Researcher: A tryptophan near the end of a helix marks this site on the calponin-homology domain of Arabidopsis thaliana fimbrin-3.

The target is: DMTDSEIISWANRKVRIMGRKSQIESFKDKSLSSGLFFLDLLWAVEPRVVNWNLVTKGESDDEKRLNATYIVSVARKLGCSVFLLPEDIVEVNQKMILILTASIMYWSL

The starting nanobody is: QVQLVESGGGLVQAGGSLRLSCAASRRNAVLIAMAWFRQAPGKEREFVAKIEWFRGITTYGDSVKGRFTISRDKGKNTVYLQMDSLKPEDTAVYYCAALYLEVVGNSVRKTSYWGQGTQVTVSS

Here is the predicted structure of the unmutated complex.
């Protein structure tokens, strides 16, 4: 089994090594609702799957939903997200965020 | 709980073809691979084929390479095994297996699930 803290450590390191500065301390981190950490992570594992022109600032509810919808679309293209909804990201659904992050990790190996 | 629903087994003459399917149904988990195994009477379970779910990478056992094809329909969470040029030696119970990532507490676990098996009989 991999704990949530092991998965978080991996994700933060991956983002940092690829030159992005976002990080999280837990899967309860409300900053996750913006979608920006996941877009950094997806870009870090496969730069070609993120078009930054489609990424919003993630500040308003509409902007958060656009980023979340984009994340779900990218994750589906990679095969990572069979039952992921944009609401899982916007509302910071801890278990769905945990499994999303773990699936990105397994994809990247 | 995960339910693996196998279908497509039966009786076929040597040289014939058969297509097995297996649907995996699971919420709150991520399917990462599906595979087929088989077991003939008096023999150990043998690996037949595997497909990784994300990238579609396939692996085959030596005894079936070139004759069997594994494929997937990601939208239906269904794996298929196309069996061509069947031989009496292919007679076995064929088992579907699925590998999932699951949340358990605050952790993620890789868990394998097995179907009940479907009989394939190849007559001469």
């Amino acid at each position: 089994d991999m704990t949530d803290s092991e998965i978080i450590s991996w994700a933060n390191r991956k983002v940092r090594i690829m030159g992005r500065k976002s990080q999280i301390e837990s899967f309860k981190d409300k900053s996750l609702s913006s979608g920006l950490f996941f877009l950094d992570l997806l870009w870090a594992v496969e730069p070609r799957v993120v078009n930054w022109n489609l990424v919003t600032k993630g500040e308003s509810d509409d902007e958060k939903r656009l980023n979340a919808t984009y994340i779900v679309s990218v994750a589906r293209k990679l095969g990572c997200s069979v039952f992921l909804l944009p609401e899982d990201i916007v509302e910071v659904n801890q278990k769905m965020i945990l499994i999303l992050t773990a699936s990105i990790m397994y994809w990247s190996l | 709980q995960v339910q693996l629903v196998e279908s497509g087994g039966g009786l076929v003459q040597a040289g014939g073809s058969l297509r097995l399917s297996c649907a995996a149904s699971r919420r709150n988990a991520v399917l990462i691979a599906m595979a087929w195994f088989r077991q003939a009477p008096g023999k150990e379970r043998e690996f037949v084929a595997k497909i990784e779910w994300f990238r579609g990478i396939t692996t085959y056992g030596d005894s079936v390479k070139g004759r069997f094809t594994i494929s997937r329909d990601k939208g239906k969470n269904t794996v298929y095994l196309q069996m061509d040029s069947l031989k009496p030696e292919d007679t076995a119970v064929y088992y579907c297996a699925a590998l999932y990532l699951e949340v358990v507490g605050n952790s993620v676990r890789k868990t394998s699930y097995w179907g009940q098996g479907t009989q394939v009989t190849v007559s001469s």

Modeller: The structures and binding effects are all computed, so experiments would have to confirm them. Numbering runs sequentially along each chain, and every swap is in the binder.

Researcher: How does binding shift with p.Arg27Asp and p.Asn28Thr in CDR1?

Modeller: It shifts upward in the prediction, making this the current lead. Position 27 only grazes target Phe83 either way, and Thr28 loses asparagine's faint contact with target Met96. Binder Lys74 gains a hydrogen bond to the target's Gly79 backbone, but the swapped residues' own contacts don't explain the gain.

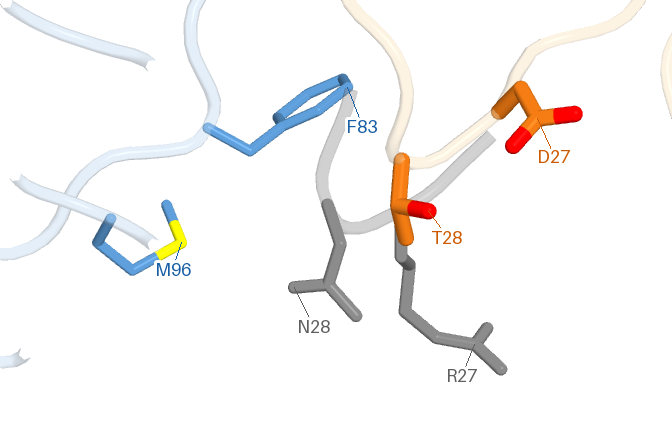
Swaps p.Arg27Asp and p.Asn28Thr, old side chains gray and new orange, with target Phe83 and Met96 in blue. In every panel, a dashed line is a polar contact in that particular model; the text counts only contacts that most of the models share.

Researcher: How would it shift with p.Phe54Ser and p.Arg55Gly in CDR2?

Modeller: It would likely weaken sharply. Phe54 lies against target Gly79, Cys80, Ser103 and Trp107, while Arg55 leans on that tryptophan and hydrogen-bonds to its backbone. Serine and glycine lose nearly all of this, presumably because they are too small.

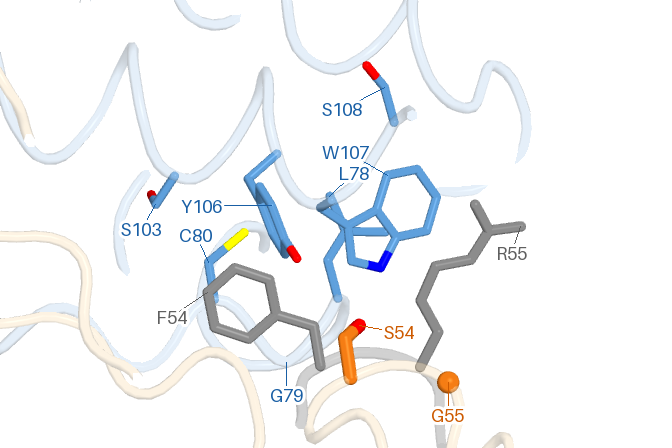
Swaps p.Phe54Ser and p.Arg55Gly, with target Gly79, Cys80 and Trp107.

Researcher: Is p.Arg109Gly in CDR3 an improvement?

Modeller: No, a predicted step backward. Arginine forms a salt bridge with target Asp1, which glycine, having no side chain, cannot replace.

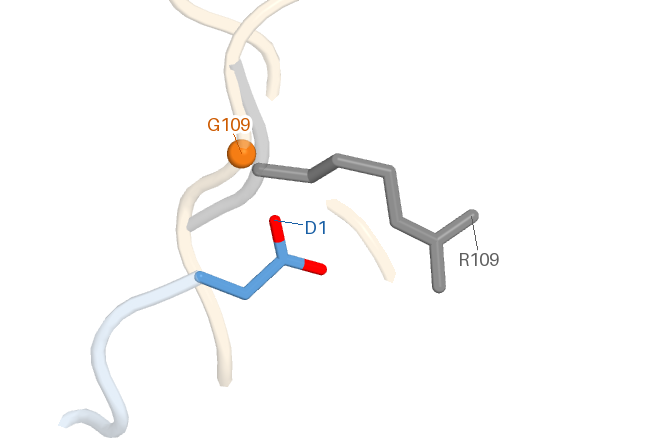
Swap p.Arg109Gly beside target Asp1.

Researcher: Is binding enhanced by neighbouring p.Lys110Met?

Modeller: No, it is computed to diminish. Methionine settles against target Tyr106, which lysine only brushes, so closer contact doesn't help here. Losing positive charge or binder Lys74's hydrogen bond might contribute.

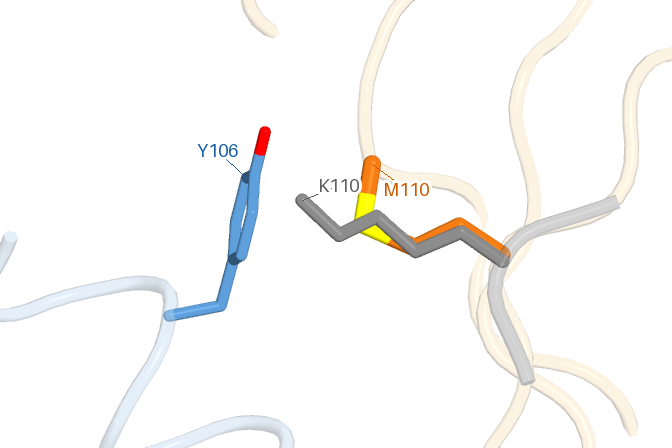
Swap p.Lys110Met beside target Tyr106.

Researcher: Does p.Arg109Glu bind more tightly than the current lead?

Modeller: No, predicted binding is far weaker. The salt bridge gives way to a negative charge beside target Asp1. Repulsion would explain why glutamate costs more than glycine.

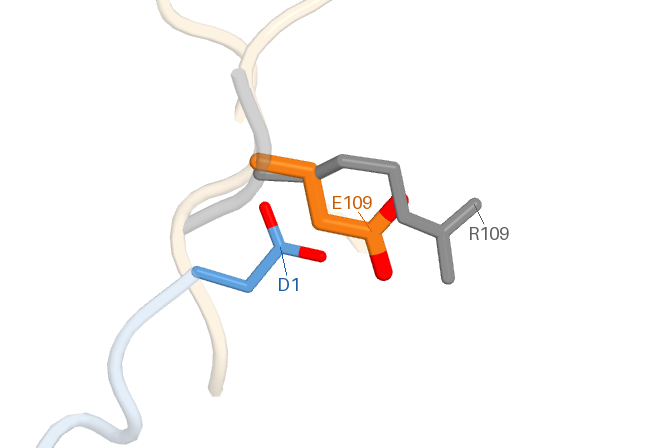
Swap p.Arg109Glu beside target Asp1.

Researcher: How does binding shift with p.Glu52Lys in CDR2 and p.Val108Ile in CDR3?

Modeller: Upward, as modelled, and both join the current lead. Glu52 has no lasting contact, whereas Lys52 hydrogen-bonds to the target's Leu109 backbone. Ile108 keeps valine's backbone bond to target Met2 and its place among target Ile7, Leu98, Ile99 and Ala102, perhaps filling that hydrophobic patch better. Either swap could be responsible. Binder Lys74's bond disappears here too, so it seems dispensable.

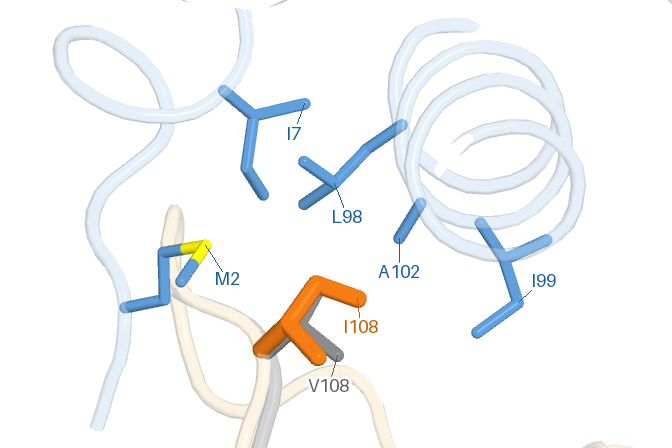
Swap p.Val108Ile among target Met2, Ile7, Leu98, Ile99 and Ala102.

Researcher: What would happen with p.Val103Ala in CDR3?

Modeller: Binding would probably not shift, so valine stays. Alanine still meets target Lys95 and Ile99 but no longer reaches target Leu98, suggesting that this particular contact adds little.

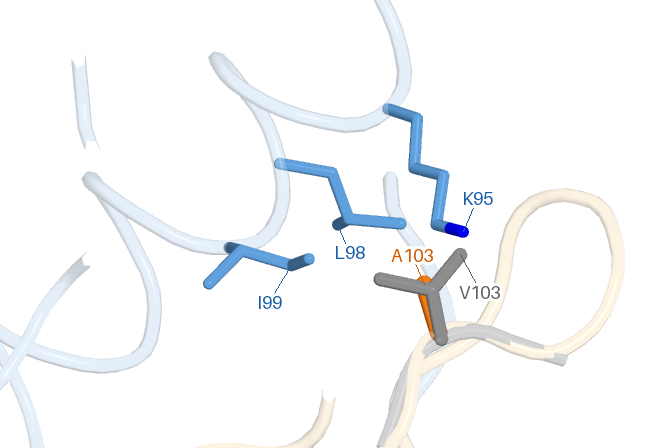
Swap p.Val103Ala, with target Lys95, Leu98 and Ile99.

Researcher: Is p.Ser107Met, in the same loop, an improvement?

Modeller: No, the prediction is roughly equal. Serine skims target Asp1, Met2 and Thr3, while the longer methionine rests against them without evident benefit.

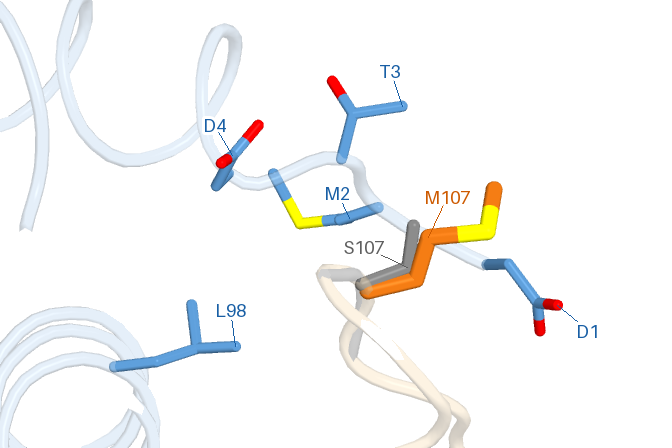
Swap p.Ser107Met, with target Asp1, Met2 and Thr3.

Researcher: Do p.Arg55Phe and, in CDR3, p.Asn106Ser enhance binding?

Modeller: No, modelled binding is greatly diminished. Phe55 meets target Leu78, giving up arginine's contact and hydrogen bond with target Trp107. Ser106 preserves the backbone bond to target Asp4. That points toward the arginine's loss, though this round doesn't isolate it.

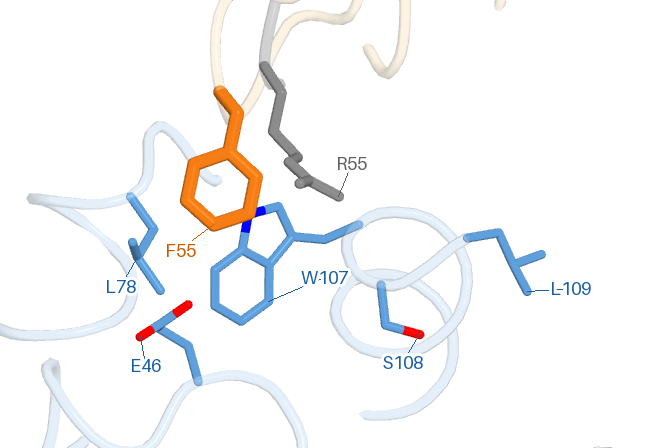
Swap p.Arg55Phe, with target Leu78 and Trp107.

Researcher: Is binding tighter with p.Val30Trp in CDR1 and p.Asn106Pro?

Modeller: No, it is predicted to be far weaker. Val30 normally touches target Ile99, and Asn106 bonds to target Asp4, but this variant cannot be placed reliably. Tryptophan may be too bulky, and proline cannot donate a backbone hydrogen bond, although both explanations are conjecture.

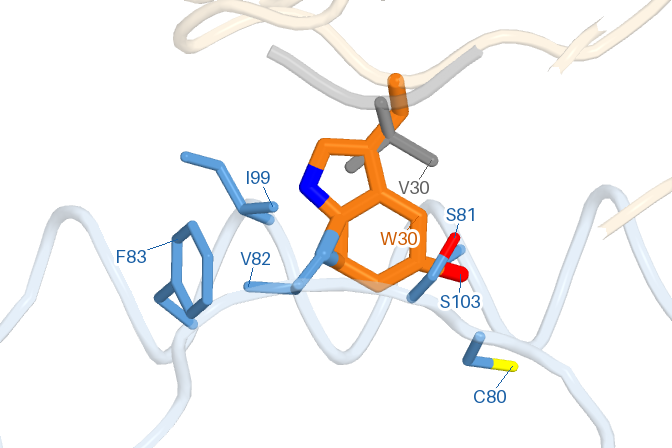
Swap p.Val30Trp, with target Val82, Phe83 and Ile99.

Researcher: How does binding shift with p.Val30Met alone?

Modeller: Downward, by the prediction. Methionine trades target Ile99 for Cys80 and Val82, and binder Phe54 loses touch with target Ser103. The longer side chain may disturb the neighbouring fit.

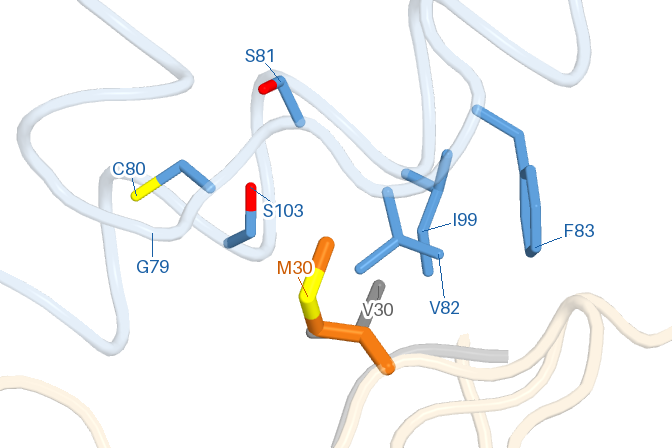
Swap p.Val30Met, with target Cys80, Val82 and Ile99.

Researcher: What if the binder takes on p.Ser107Phe?

Modeller: Binding would probably stay level, so serine remains. The ring lies more fully against target Asp1 and Thr3, but as with methionine, covering this polar end of the chain apparently earns little.

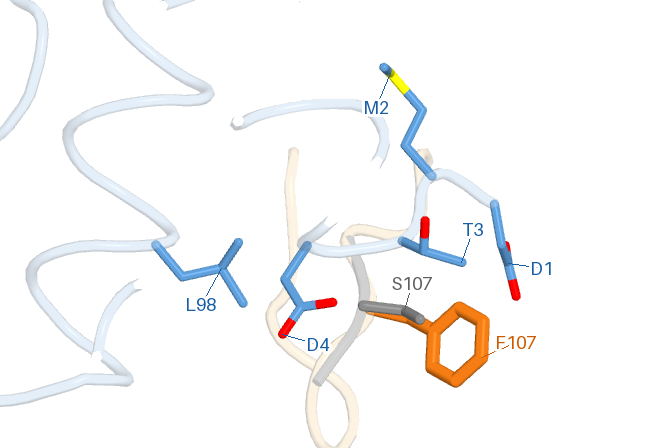
Swap p.Ser107Phe, with target Asp1 and Thr3.

Researcher: Do p.Val30Ile and p.Asn106Leu improve on the current lead?

Modeller: No, they are a computed step backward. Ile30 still touches target Ile99, and Leu106 keeps the backbone bond to target Asp4. Binder Phe54 again loses target Ser103, but the contacts don't show which swap is costly.

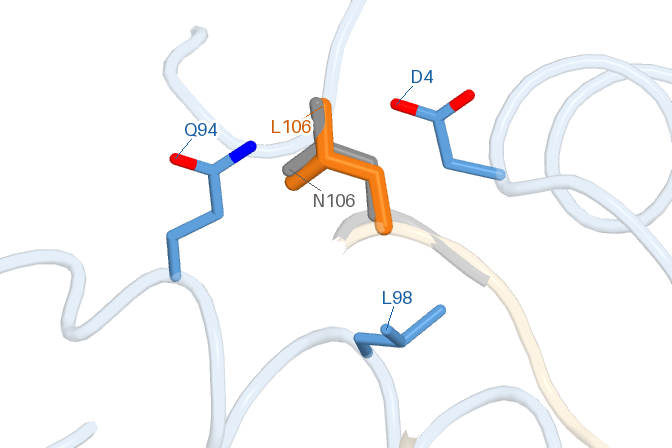
Swap p.Asn106Leu, with target Asp4, Gln94 and Leu98.

Researcher: Is binding enhanced by p.Phe54Leu with p.Ser107Lys?

Modeller: No, it is expected to diminish. Leucine retains target Gly79 and Trp107 but loses Cys80, Ser103 and Tyr106, while lysine draws closer to target Asp1 and Thr3. Since binder position 107 tolerates other large residues, the missing ring is the likelier cause.

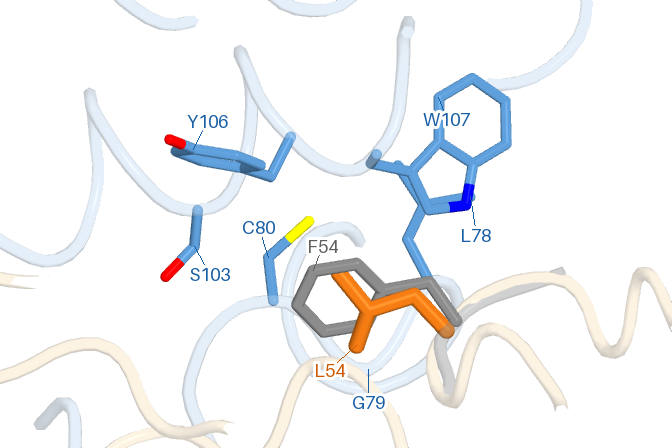
Swap p.Phe54Leu, with target Gly79, Cys80, Ser103 and Trp107.

Researcher: Does p.Ala29Pro in CDR1 tighten binding?

Modeller: Yes, predicted binding is tighter, and proline joins the current lead. Alanine grazes target Phe83, and proline only brushes target Ser81 and Ile99. However, binder Phe54 now reaches target Ser81, and binder Lys74 regains its bond to target Gly79. Proline may act indirectly, by stiffening the loop in a useful shape.

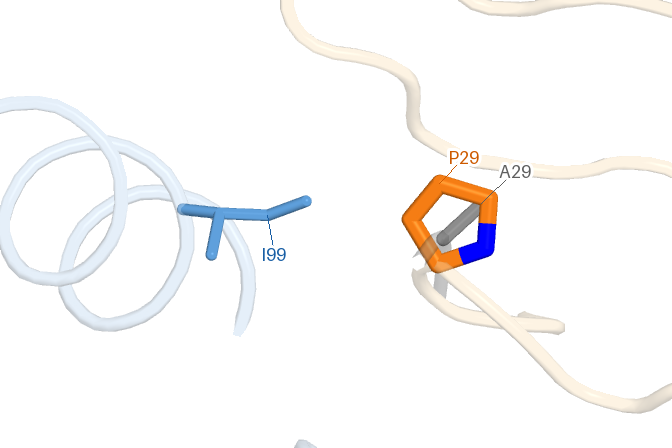
Swap p.Ala29Pro near target Ile99.

Researcher: Which way does binding shift with p.Ile108Gln?

Modeller: Downward, as computed. Glutamine still hydrogen-bonds to target Met2 and touches Ile7 and Leu98, but loses target Ile99 and Ala102. Binder Asn106 also loses its backbone bond to target Asp4. A polar amide probably suits this greasy patch poorly.

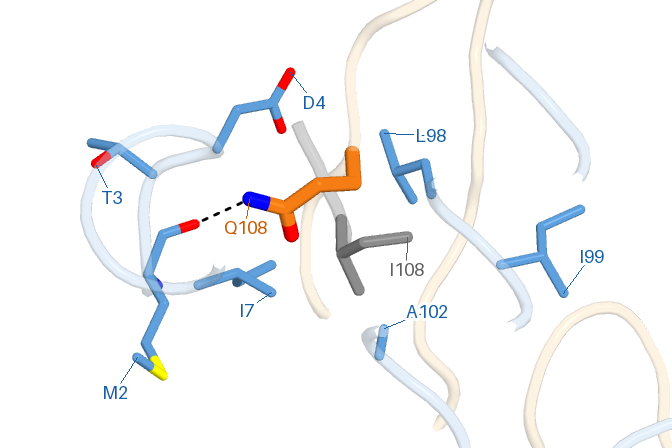
Swap p.Ile108Gln, with target Met2, Ile7, Ile99 and Ala102.

Researcher: How would it shift with p.Ser107Leu and p.Ile108His?

Modeller: It would likely weaken greatly. Leu107, like serine, makes only glancing contact. His108 leaves target Ile99 and Ala102 for the stretch from Met2 to Asp4. Its new hydrogen bonds to target Asp4 seemingly cannot repay the lost hydrophobic contact, though leucine may share the cost.

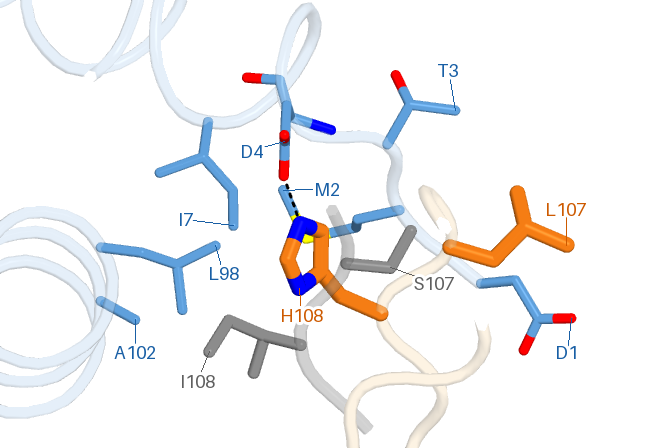
Swaps p.Ser107Leu and p.Ile108His, with target Met2, Thr3, Asp4 and Ala102.

Researcher: Is p.Phe54Pro with p.Arg109Tyr an improvement?

Modeller: No, a large predicted step backward. Of phenylalanine's partners, proline keeps only target Trp107, and uncharged tyrosine forfeits the salt bridge to target Asp1. Both losses plausibly matter.

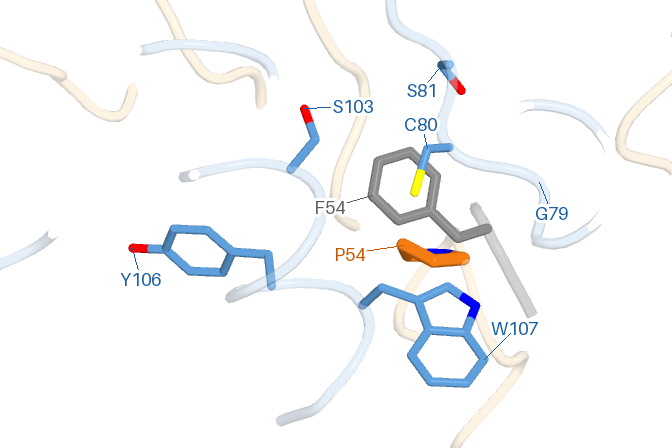
Swap p.Phe54Pro, with target Gly79, Ser81, Ser103 and Trp107.

Researcher: Which design comes out best overall?

Modeller: The one carrying p.Arg27Asp, p.Asn28Thr, p.Ala29Pro, p.Glu52Lys and p.Val108Ile. It is predicted to bind far better than the start, with a confidently modelled interface.

Its sequence is: QVQLVESGGGLVQAGGSLRLSCAASRDTPVLIAMAWFRQAPGKEREFVAKIKWFRGITTYGDSVKGRFTISRDKGKNTVYLQMDSLKPEDTAVYYCAALYLEVVGNSIRKTSYWGQGTQVTVSS

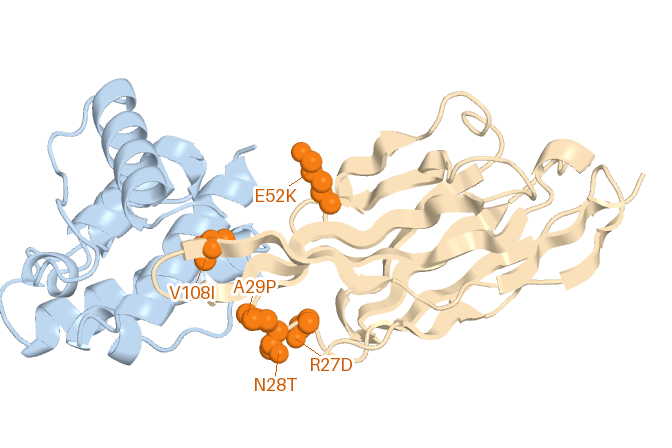
The final complex, target pale blue and binder pale orange, with side chains that differ from the start as orange spheres.

Researcher: What does this target want from a binder?

Modeller: In CDR2, the predictions favor aromatic Phe54 between the target's Gly79 loop and Trp107 helix, with Arg55 and possibly Lys52 donating hydrogen bonds to the target backbone. In CDR3, they favor backbone pairing with target Met2 and Asp4, a branched hydrophobic residue at binder position 108, and positive Arg109 facing target Asp1. Elsewhere in the binder, they prefer rigid Pro29, compact Val30, and lysine over methionine at 110.

They argue against shrinking binder residue 54, enlarging 30, making 108 polar, or removing the charge at 109, and especially against reversing that charge. Extra bulk at binder position 107 adds contact without a predicted gain.